# Minibinder design against UPF0250 protein OFPI_40290

The binder covers a surface of the bacterial UPF0250 protein OFPI_40290 made mostly of beta strands, with hydrophobic side chains bordered by lysines and arginines. All structures and binding effects described here are computed predictions, not measurements.

Target sequence: MNKVTSTKKSKDTLPPKIEFPCADYPIKVIGHNSSGFQDYVLQVMAKYDQHLDLQRVTHQDSKNGKFRSVRLFMTAQSEQQLVDLNAEFKASGKVVTVL

Starting binder, 94 residues: NNEEEEEIIEMKEIMSFDMNYGKLEASVSMYEKEKNGKKYVVVDAEIYSKGKLKKKVYLELEVDEDDDEDEKLEMVLARILEIMKKLEEELEEQ

Predicted structure:
């Protein structure tokens, strides 16, 4: 699903345009808490960003223990690439949402 | 303006996103509001099965002033997932 969301509270502002390639595009992938979730996320990301900075990848379990999130930054080459990435995560059955 | 002395309650959109559980997909909008000095996250969600709307959800969840955005998001995800799990079970029984 597209992460670019317009702000609905202001009628006098337009959503920011994203120019591609977009360095340091932040992505947060949230899934059910399971072992191997971070490895799965990184396996997918390797298909879409060959130069992903693994040192900037972090993960966190939710306070209630139900979720694990993985945060990272990618160089996004196009809007279509982001669409394809989101579709792959959605189809996995492992991912609750991508932000 | 007969009621203008009452505190004005505005809802500010925090974020919107899609989320998934099993074969269900939800479109979720989160807003923030204050009422009587307390903060709430307001959730407006629509849950779909195979592209058809199955349920609309409206929630107001009290939050602490110290909750950060991740904590608010995780609370919303947990509540919507509980609803989606129950809905999926109901749909499979039909």
């Amino acid at each position: 699903m597209n992460k670019v969301t317009s702000t609905k509270k202001s009628k006098d502002t337009l959503p920011p345009k994203i120019e591609f390639p977009c360095a340091d595009y932040p992505i947060k992938v949230i899934g059910h808490n399971s072992s191997g979730f971070q490895d799965y996320v990184l396996q997918v990301m390797a298909k879409y960003d060959q130069h992903l900075d693994l040192q900037r990848v972090t993960h966190q379990d939710s306070k209630n223990g139900k979720f694990r999130s993985v945060r990272l930054f990618m160089t996004a080459q196009s809007e279509q690439q982001l669409v394809d990435l989101n579709a792959e995560f959605k189809a996995s059955g492992k991912v609750v949402t991508v932000l | 303006n007969n009621e203008e002395e009452e505190e004005i309650i505005e809802m500010k959109e925090i974020m919107s996103f899609d989320m998934n559980y099993g074969k269900l997909e939800a479109s979720v909008s989160m807003y923030e509001k204050e009422k009587n000095g307390k903060k709430y996250v307001v959730v407006d969600a629509e849950i779909y099965s195979k592209g058809k709307l199955k349920k609309k959800v409206y929630l107001e969840l009290e939050v602490d002033e110290d909750d950060d955005e991740d904590e608010k998001l995780e609370m919303v995800l947990a509540r919507i997932l509980e609803i989606m799990k129950k809905l999926e079970e109901e749909l499979e029984e039909q």

The binder's first strand runs along target Val96 to Leu99, while its second helix lies across target Ile30 and Phe67. Each round makes replacements in the binder and compares the result with the baseline, the best design so far.

## Round 1: Phe17Trp + Tyr21Arg

In the binder's first strand, Phe17 packs against target Leu99 and Tyr21 grazes target His32. Predicted affinity falls, and the baseline stays. Trp17 reaches target Thr97 as well as Leu99, but Arg21 finds no steady partner and binder Glu71 stops packing on target Lys63. Either replacement could be responsible.

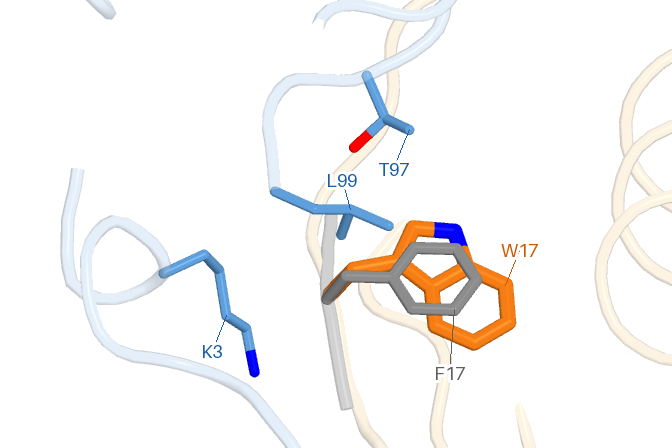
Phe17Trp with target Lys3, Thr97 and Leu99; close-ups show the old side chain in gray, the new in orange and target residues in blue. The close-ups each come from a single predicted structure, whose polar contacts are dashed; some don't hold up in repeat predictions, and the text doesn't count them.

## Round 2: Leu77Thr

Leu77, in the second helix, rests on target Ile30, Phe67 and Thr97. The replacement brings a large fall in predicted affinity and is dropped. The binder adopts a different pose, with Thr77 touching only Phe67. Threonine is probably too short and polar for this hydrophobic patch.

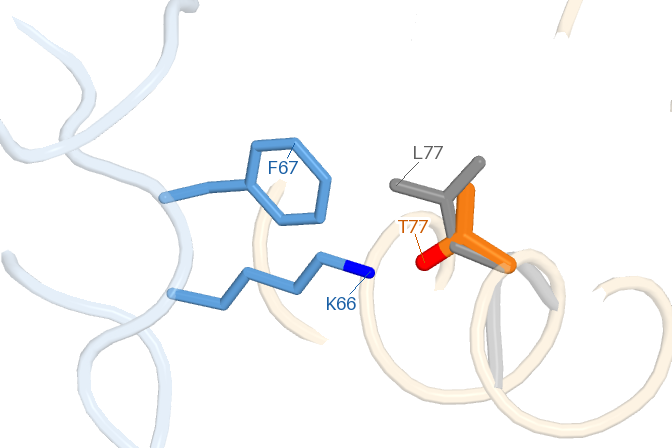
Leu77Thr with target Lys66 and Phe67, the old binder overlaid on the new pose.

## Round 3: Lys12Glu + Glu71Asp

Loop residue Lys12 has no steady partner, while Glu71, in the second helix, packs and forms a salt bridge with target Lys63. Predicted affinity rises, making this the baseline. Asp71 keeps both interactions and Glu12 brushes target Lys9. The pose shifts, and binder Ile9 and Met11 gain backbone hydrogen bonds to target Thr7. Reversing the charge may suit the target's lysine-rich N-terminus, though neither replacement is tested alone.

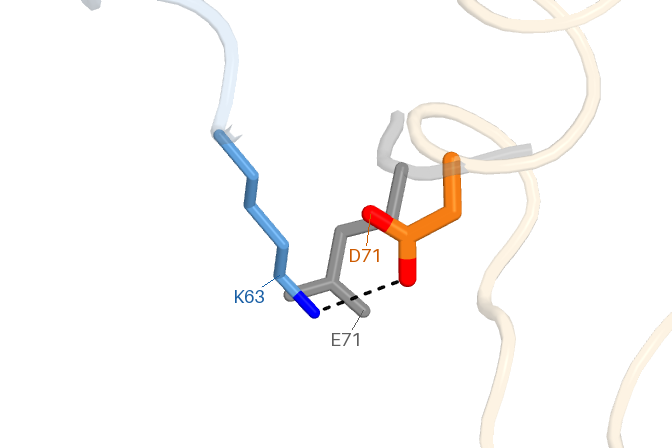
Glu71Asp with target Lys63.

## Round 4: Asp18Asn + Leu77Phe

Asp18, in the first strand, forms a salt bridge with target Lys90 and a backbone hydrogen bond to Thr97. Leu77 contacts target Ile30, Phe67, Val96 and Thr97. Predicted affinity falls, so neither replacement is kept. In a shifted pose, Asn18 has no steady contact and Phe77 lies against target His32 and Phe67. The lost charge, the ring's bulk or both may be the cause.

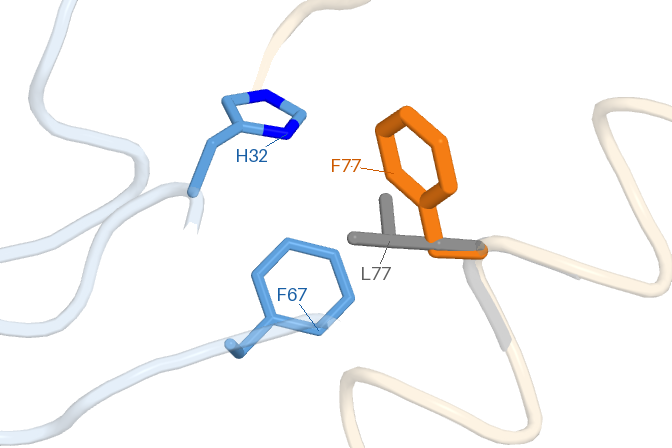
Leu77Phe with target His32 and Phe67, the old binder overlaid on the new pose.

## Round 5: Glu7Asp + Asp18Ile + Lys35Met + Glu74Tyr

Glu7, in the first helix, makes backbone hydrogen bonds with target Lys3 and Thr5, and Asp18 engages target Lys90 and Thr97. Lys35, in the second strand, has no steady partner; Glu74, in the second helix, packs on target Ser62 and Phe67. Predicted affinity falls sharply and the baseline holds.

Tyr74 keeps the packing and adds hydrogen bonds to target Ser69 and the Gln60 backbone. However, Ile18 loses the salt bridge, while Asp7 and binder Met11 let go of the target's N-terminus. These losses may outweigh anything tyrosine adds.

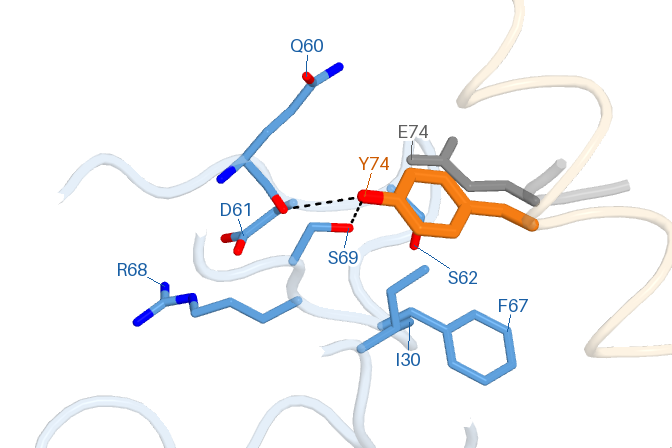
Glu74Tyr with target Ile30, Gln60 to Ser62 and Phe67 to Ser69.

## Round 6: Glu4Ile + Glu7Gln + Asp70Glu + Glu74Arg

Glu4, in the first helix, skims target Met1, and Glu7 bonds to target Lys3 and Thr5. In the second helix, Asp70 forms salt bridges with target Lys28 and Arg71, and Glu74 meets target Ser62 and Phe67. The set is discarded after a steep fall in predicted affinity. No reliable binding arrangement emerges, so contacts cannot explain it. Arginine near target Lys63 may be unfavorable.

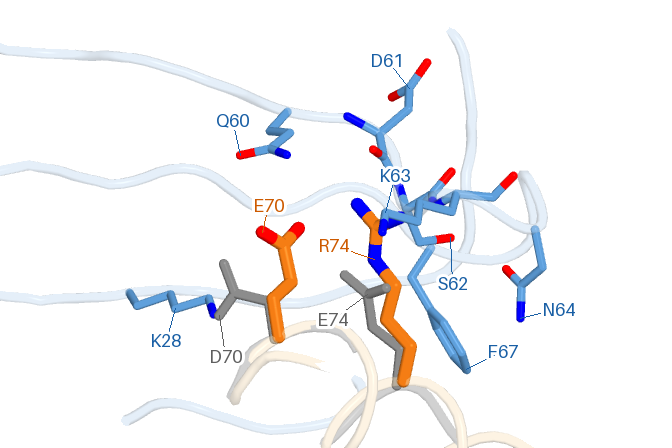
Glu74Arg + Asp70Glu with target Lys28, Gln60 to Asn64 and Phe67, the variant overlaid on the earlier pose.

## Round 7: Leu81Tyr

Further along the second helix, Leu81 sits against target Phe67 and Val96. With tyrosine, predicted affinity falls, and leucine stays. Tyr81 trades Val96 for target His32, while binder Glu74 and Ala78 lose Phe67. The larger ring seems to disturb neighboring packing, despite a new salt bridge from binder Glu82 to target Lys66.

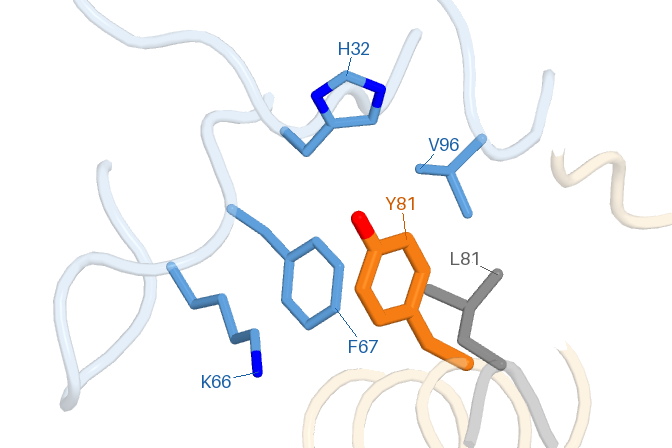
Leu81Tyr with target His32, Lys66, Phe67 and Val96.

## Round 8: Glu10Lys + Met15Leu + Asp18Asn + Glu74Val

Glu10, in the first helix, pairs with target Lys9, and Met15, in the first strand, packs on target Leu99. Asp18 engages target Lys90 and Thr97; Glu74 contacts target Ser62 and Phe67. Predicted affinity falls a long way, leaving the baseline unchanged. The binder cannot be placed with confidence. Removing acidic partners for two target lysines is one possible reason.

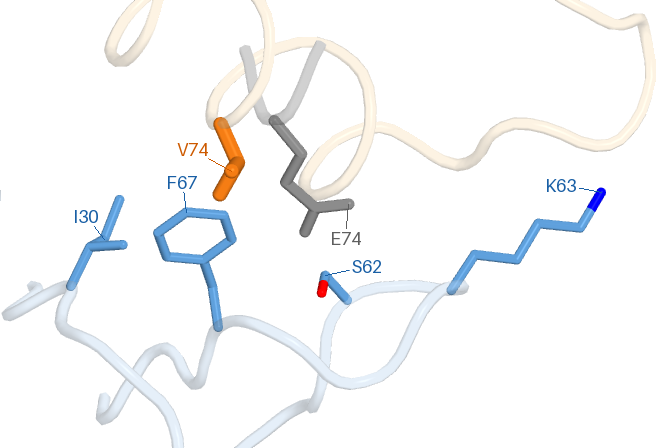
Glu74Val with target Ile30, Ser62, Lys63 and Phe67.

## Round 9: Glu7Ala + Glu25Val + Lys35Gln + Glu74Arg

Glu7 bonds to target Lys3 and Thr5, and Glu25, in the second strand, forms a salt bridge with target Lys90. Lys35 has no steady contact, and Glu74 rests on target Ser62 and Phe67. A large fall in predicted affinity rules the set out, and the pose is again uncertain. As in rounds 6 and 8, the binder loses negative charge, which may matter against this basic surface.

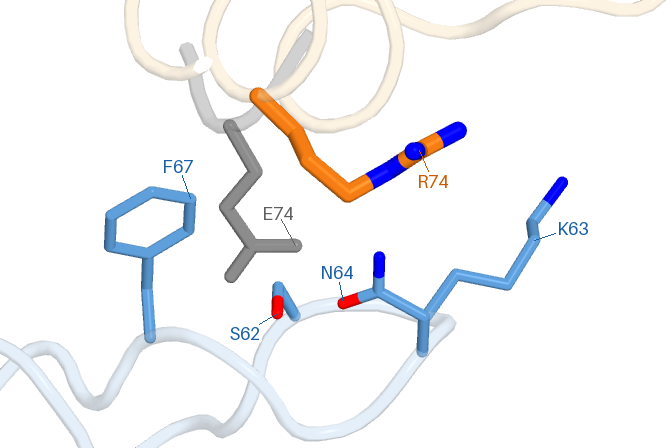
Glu74Arg with target Ser62, Lys63, Asn64 and Phe67.

## Round 10: Asn20Trp

Asn20, in the first strand, makes a backbone-to-backbone hydrogen bond with target Val96. Predicted affinity rises, and Trp20 joins the baseline. It keeps that bond while packing against target Asn86, Lys90 and Val95 to Val98. The broad indole ring likely fills space between the target's helix and strand that asparagine leaves empty.

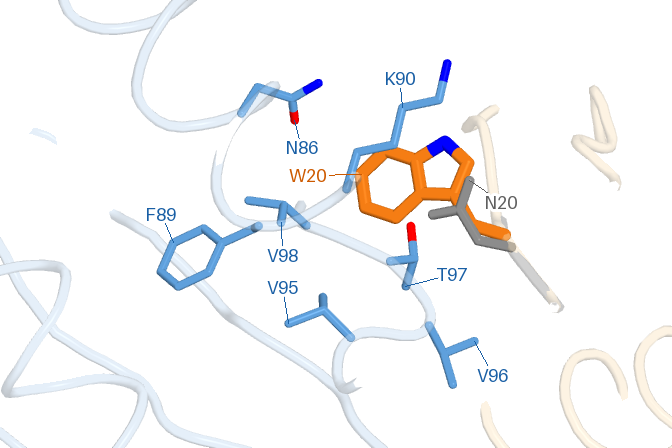
Asn20Trp with target Asn86, Phe89, Lys90 and Val95 to Val98.

## Round 11: Leu77Thr

With Trp20 present, Leu77 still packs on target Ile30, Phe67 and Thr97. Threonine again makes predicted affinity fall steeply and is not kept. The pose shifts, Thr77 has no steady contact, and binder Met15 and Asp71 lose target Leu99 and Lys63, respectively. Trp20 apparently cannot compensate for the missing leucine.

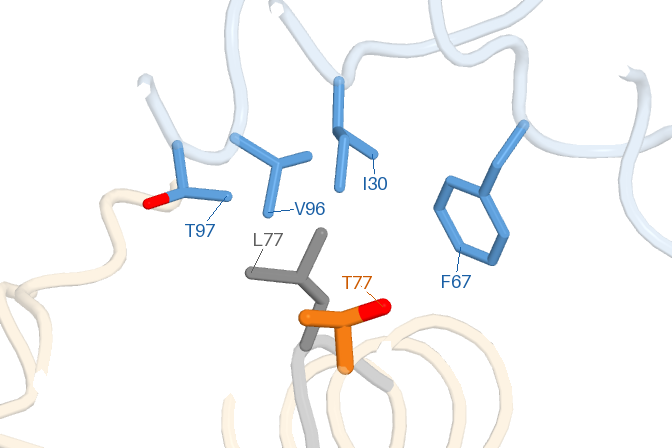
Leu77Thr with target Ile30, Phe67, Val96 and Thr97.

## Round 12: Glu5Arg

Glu5, in the first helix, only brushes target Met1 and Asn2. Predicted affinity is essentially unchanged, and so the baseline remains. The pose shifts and Arg5 has no steady partner, suggesting that this peripheral position tolerates either charge.

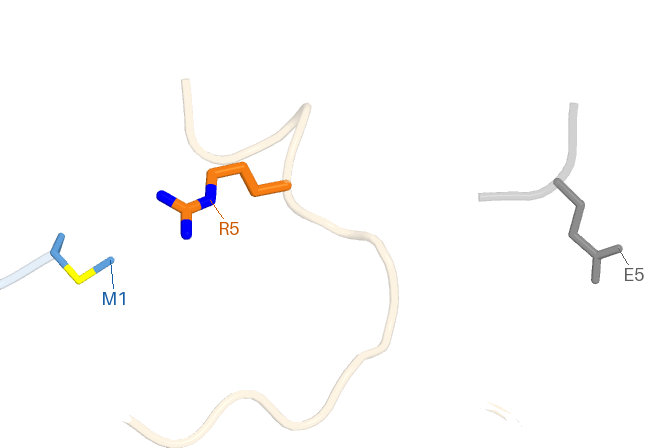
Glu5Arg with target Met1, the old binder overlaid on the new pose.

## Round 13: Glu13Phe + Phe17Lys

In the first strand, Glu13 grazes target Lys9 and Phe17 packs on target Leu99. The pair is set aside because predicted affinity falls. Phe13 gains a backbone hydrogen bond with Lys9 and packs on target Ser10. Lys17 still reaches Leu99, but binder Leu81 loses target Val96. Contacts do not clearly explain the result, though lysine may cover Leu99 less well than a ring.

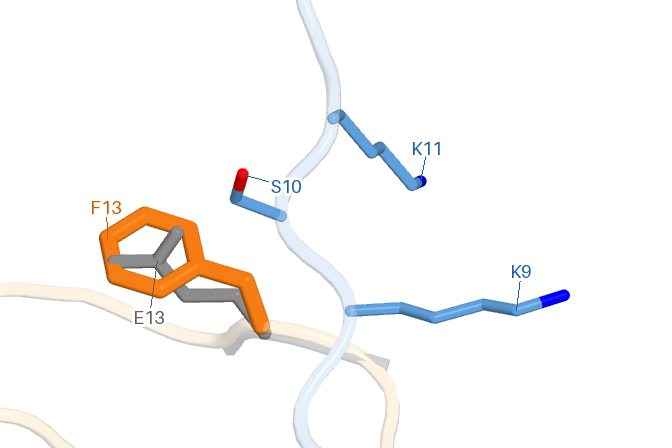
Glu13Phe with target Lys9, Ser10 and Lys11.

## Round 14: Leu77Ile

Leu77 spans target Ile30, Phe67 and Thr97. Even with its isomer, predicted affinity falls, so leucine is retained. Ile77 keeps Ile30 and Phe67 but misses Thr97, as threonine and phenylalanine do. Shape therefore seems to matter alongside hydrophobicity.

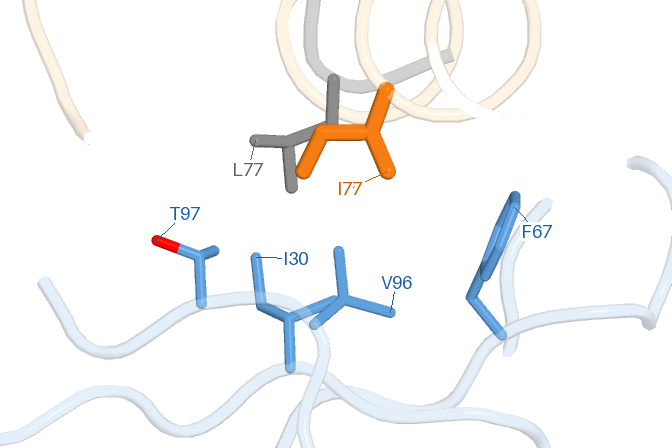
Leu77Ile with target Ile30, Phe67, Val96 and Thr97.

## Round 15: Glu6Asp + Asp70Ser

Glu6, in the first helix, lightly contacts target Lys3, and Asp70 pairs with target Lys28 and Arg71. Predicted affinity holds about level, and the baseline stands. Asp6 has no steady partner and Ser70 merely grazes Lys28, while the shifted pose brings binder Leu77 onto target Val96. The salt bridges may contribute little, or the new packing may offset their loss.

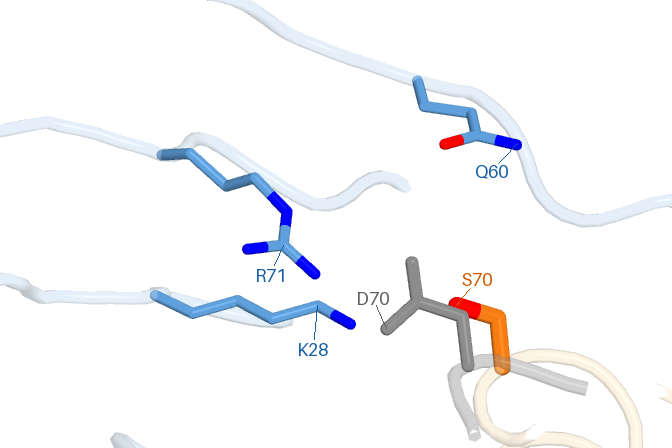
Asp70Ser with target Lys28, Gln60 and Arg71.

## Round 16: Glu5Lys + Glu13Thr + Met19Ile + Glu74Phe

Glu5 skims target Met1 and Asn2, and Glu13 grazes target Lys9. Met19, in the first strand, packs on target Val96, and Glu74 on target Ser62. Predicted affinity rises, and all four replacements enter the baseline.

Lys5 and Thr13 have no steady partners, and Ile19 only brushes Val96. Phe74 nestles among target Ile30, Gln60 to Ser62 and Phe67 to Ser69. As the pose shifts, binder Trp20 gains target Phe89, Asp68 bonds to target Gln60 and Glu69 pairs with target Lys28, while Asp71 releases target Lys63. The ring's packing is a plausible contributor, but it is not isolated, and the similar Tyr74 appears in a much poorer combination in round 5.

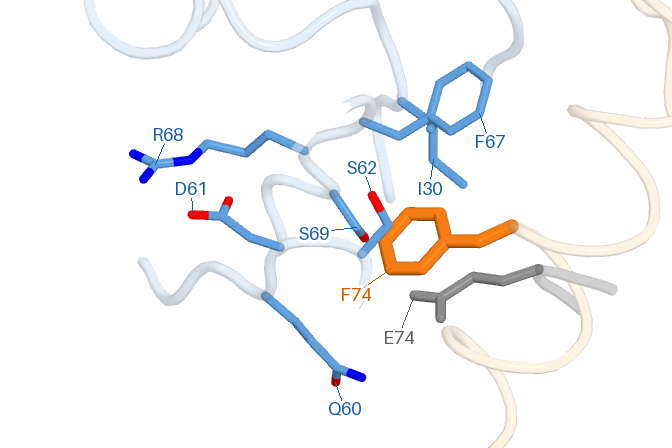
Glu74Phe with target Ile30, Gln60 to Ser62 and Phe67 to Ser69.

## The resulting design

The best design combines the replacements from rounds 3, 10 and 16. Its predicted affinity is far above the starting binder's, and its interface is modelled with confidence.

Final binder: NNEEKEEIIEMETIMSFDIWYGKLEASVSMYEKEKNGKKYVVVDAEIYSKGKLKKKVYLELEVDEDDDEDDKLFMVLARILEIMKKLEEELEEQ

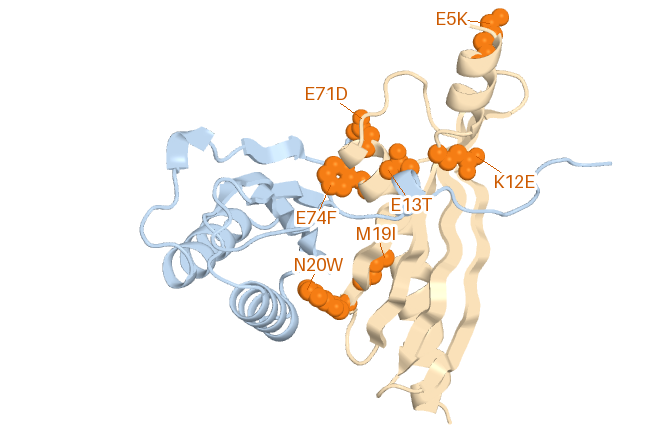
The final complex, with the target in pale blue, the binder in pale orange and side chains that differ from the start as orange spheres.

## What this target wants

The predictions favor a binder strand bonded along target Val96 and Thr97, with hydrophobic Met15 and Phe17 covering target Leu99. Tryptophan at binder position 20, reaching the target's helix, is the only gain traced to a single replacement.

On the binder's second helix, they favor leucine at 77 and 81, over the patch formed by target Ile30, Phe67 and Val96. Threonine or isoleucine at 77 and tyrosine at 81 are best avoided. Phenylalanine at 74 fits beside target Ser62 and Phe67, although its support comes from a combined change.

Around this core, acidic binder residues suit the basic rim: Glu25 faces target Lys90, Asp64 and Asp67 face Lys63, and Glu69 and Asp70 face Lys28. Some charges, such as Glu5 and Asp70, appear dispensable, and every variant lacking Asp18 fares worse, though always alongside other replacements. The predictions generally discourage removing several acidic contacts at once.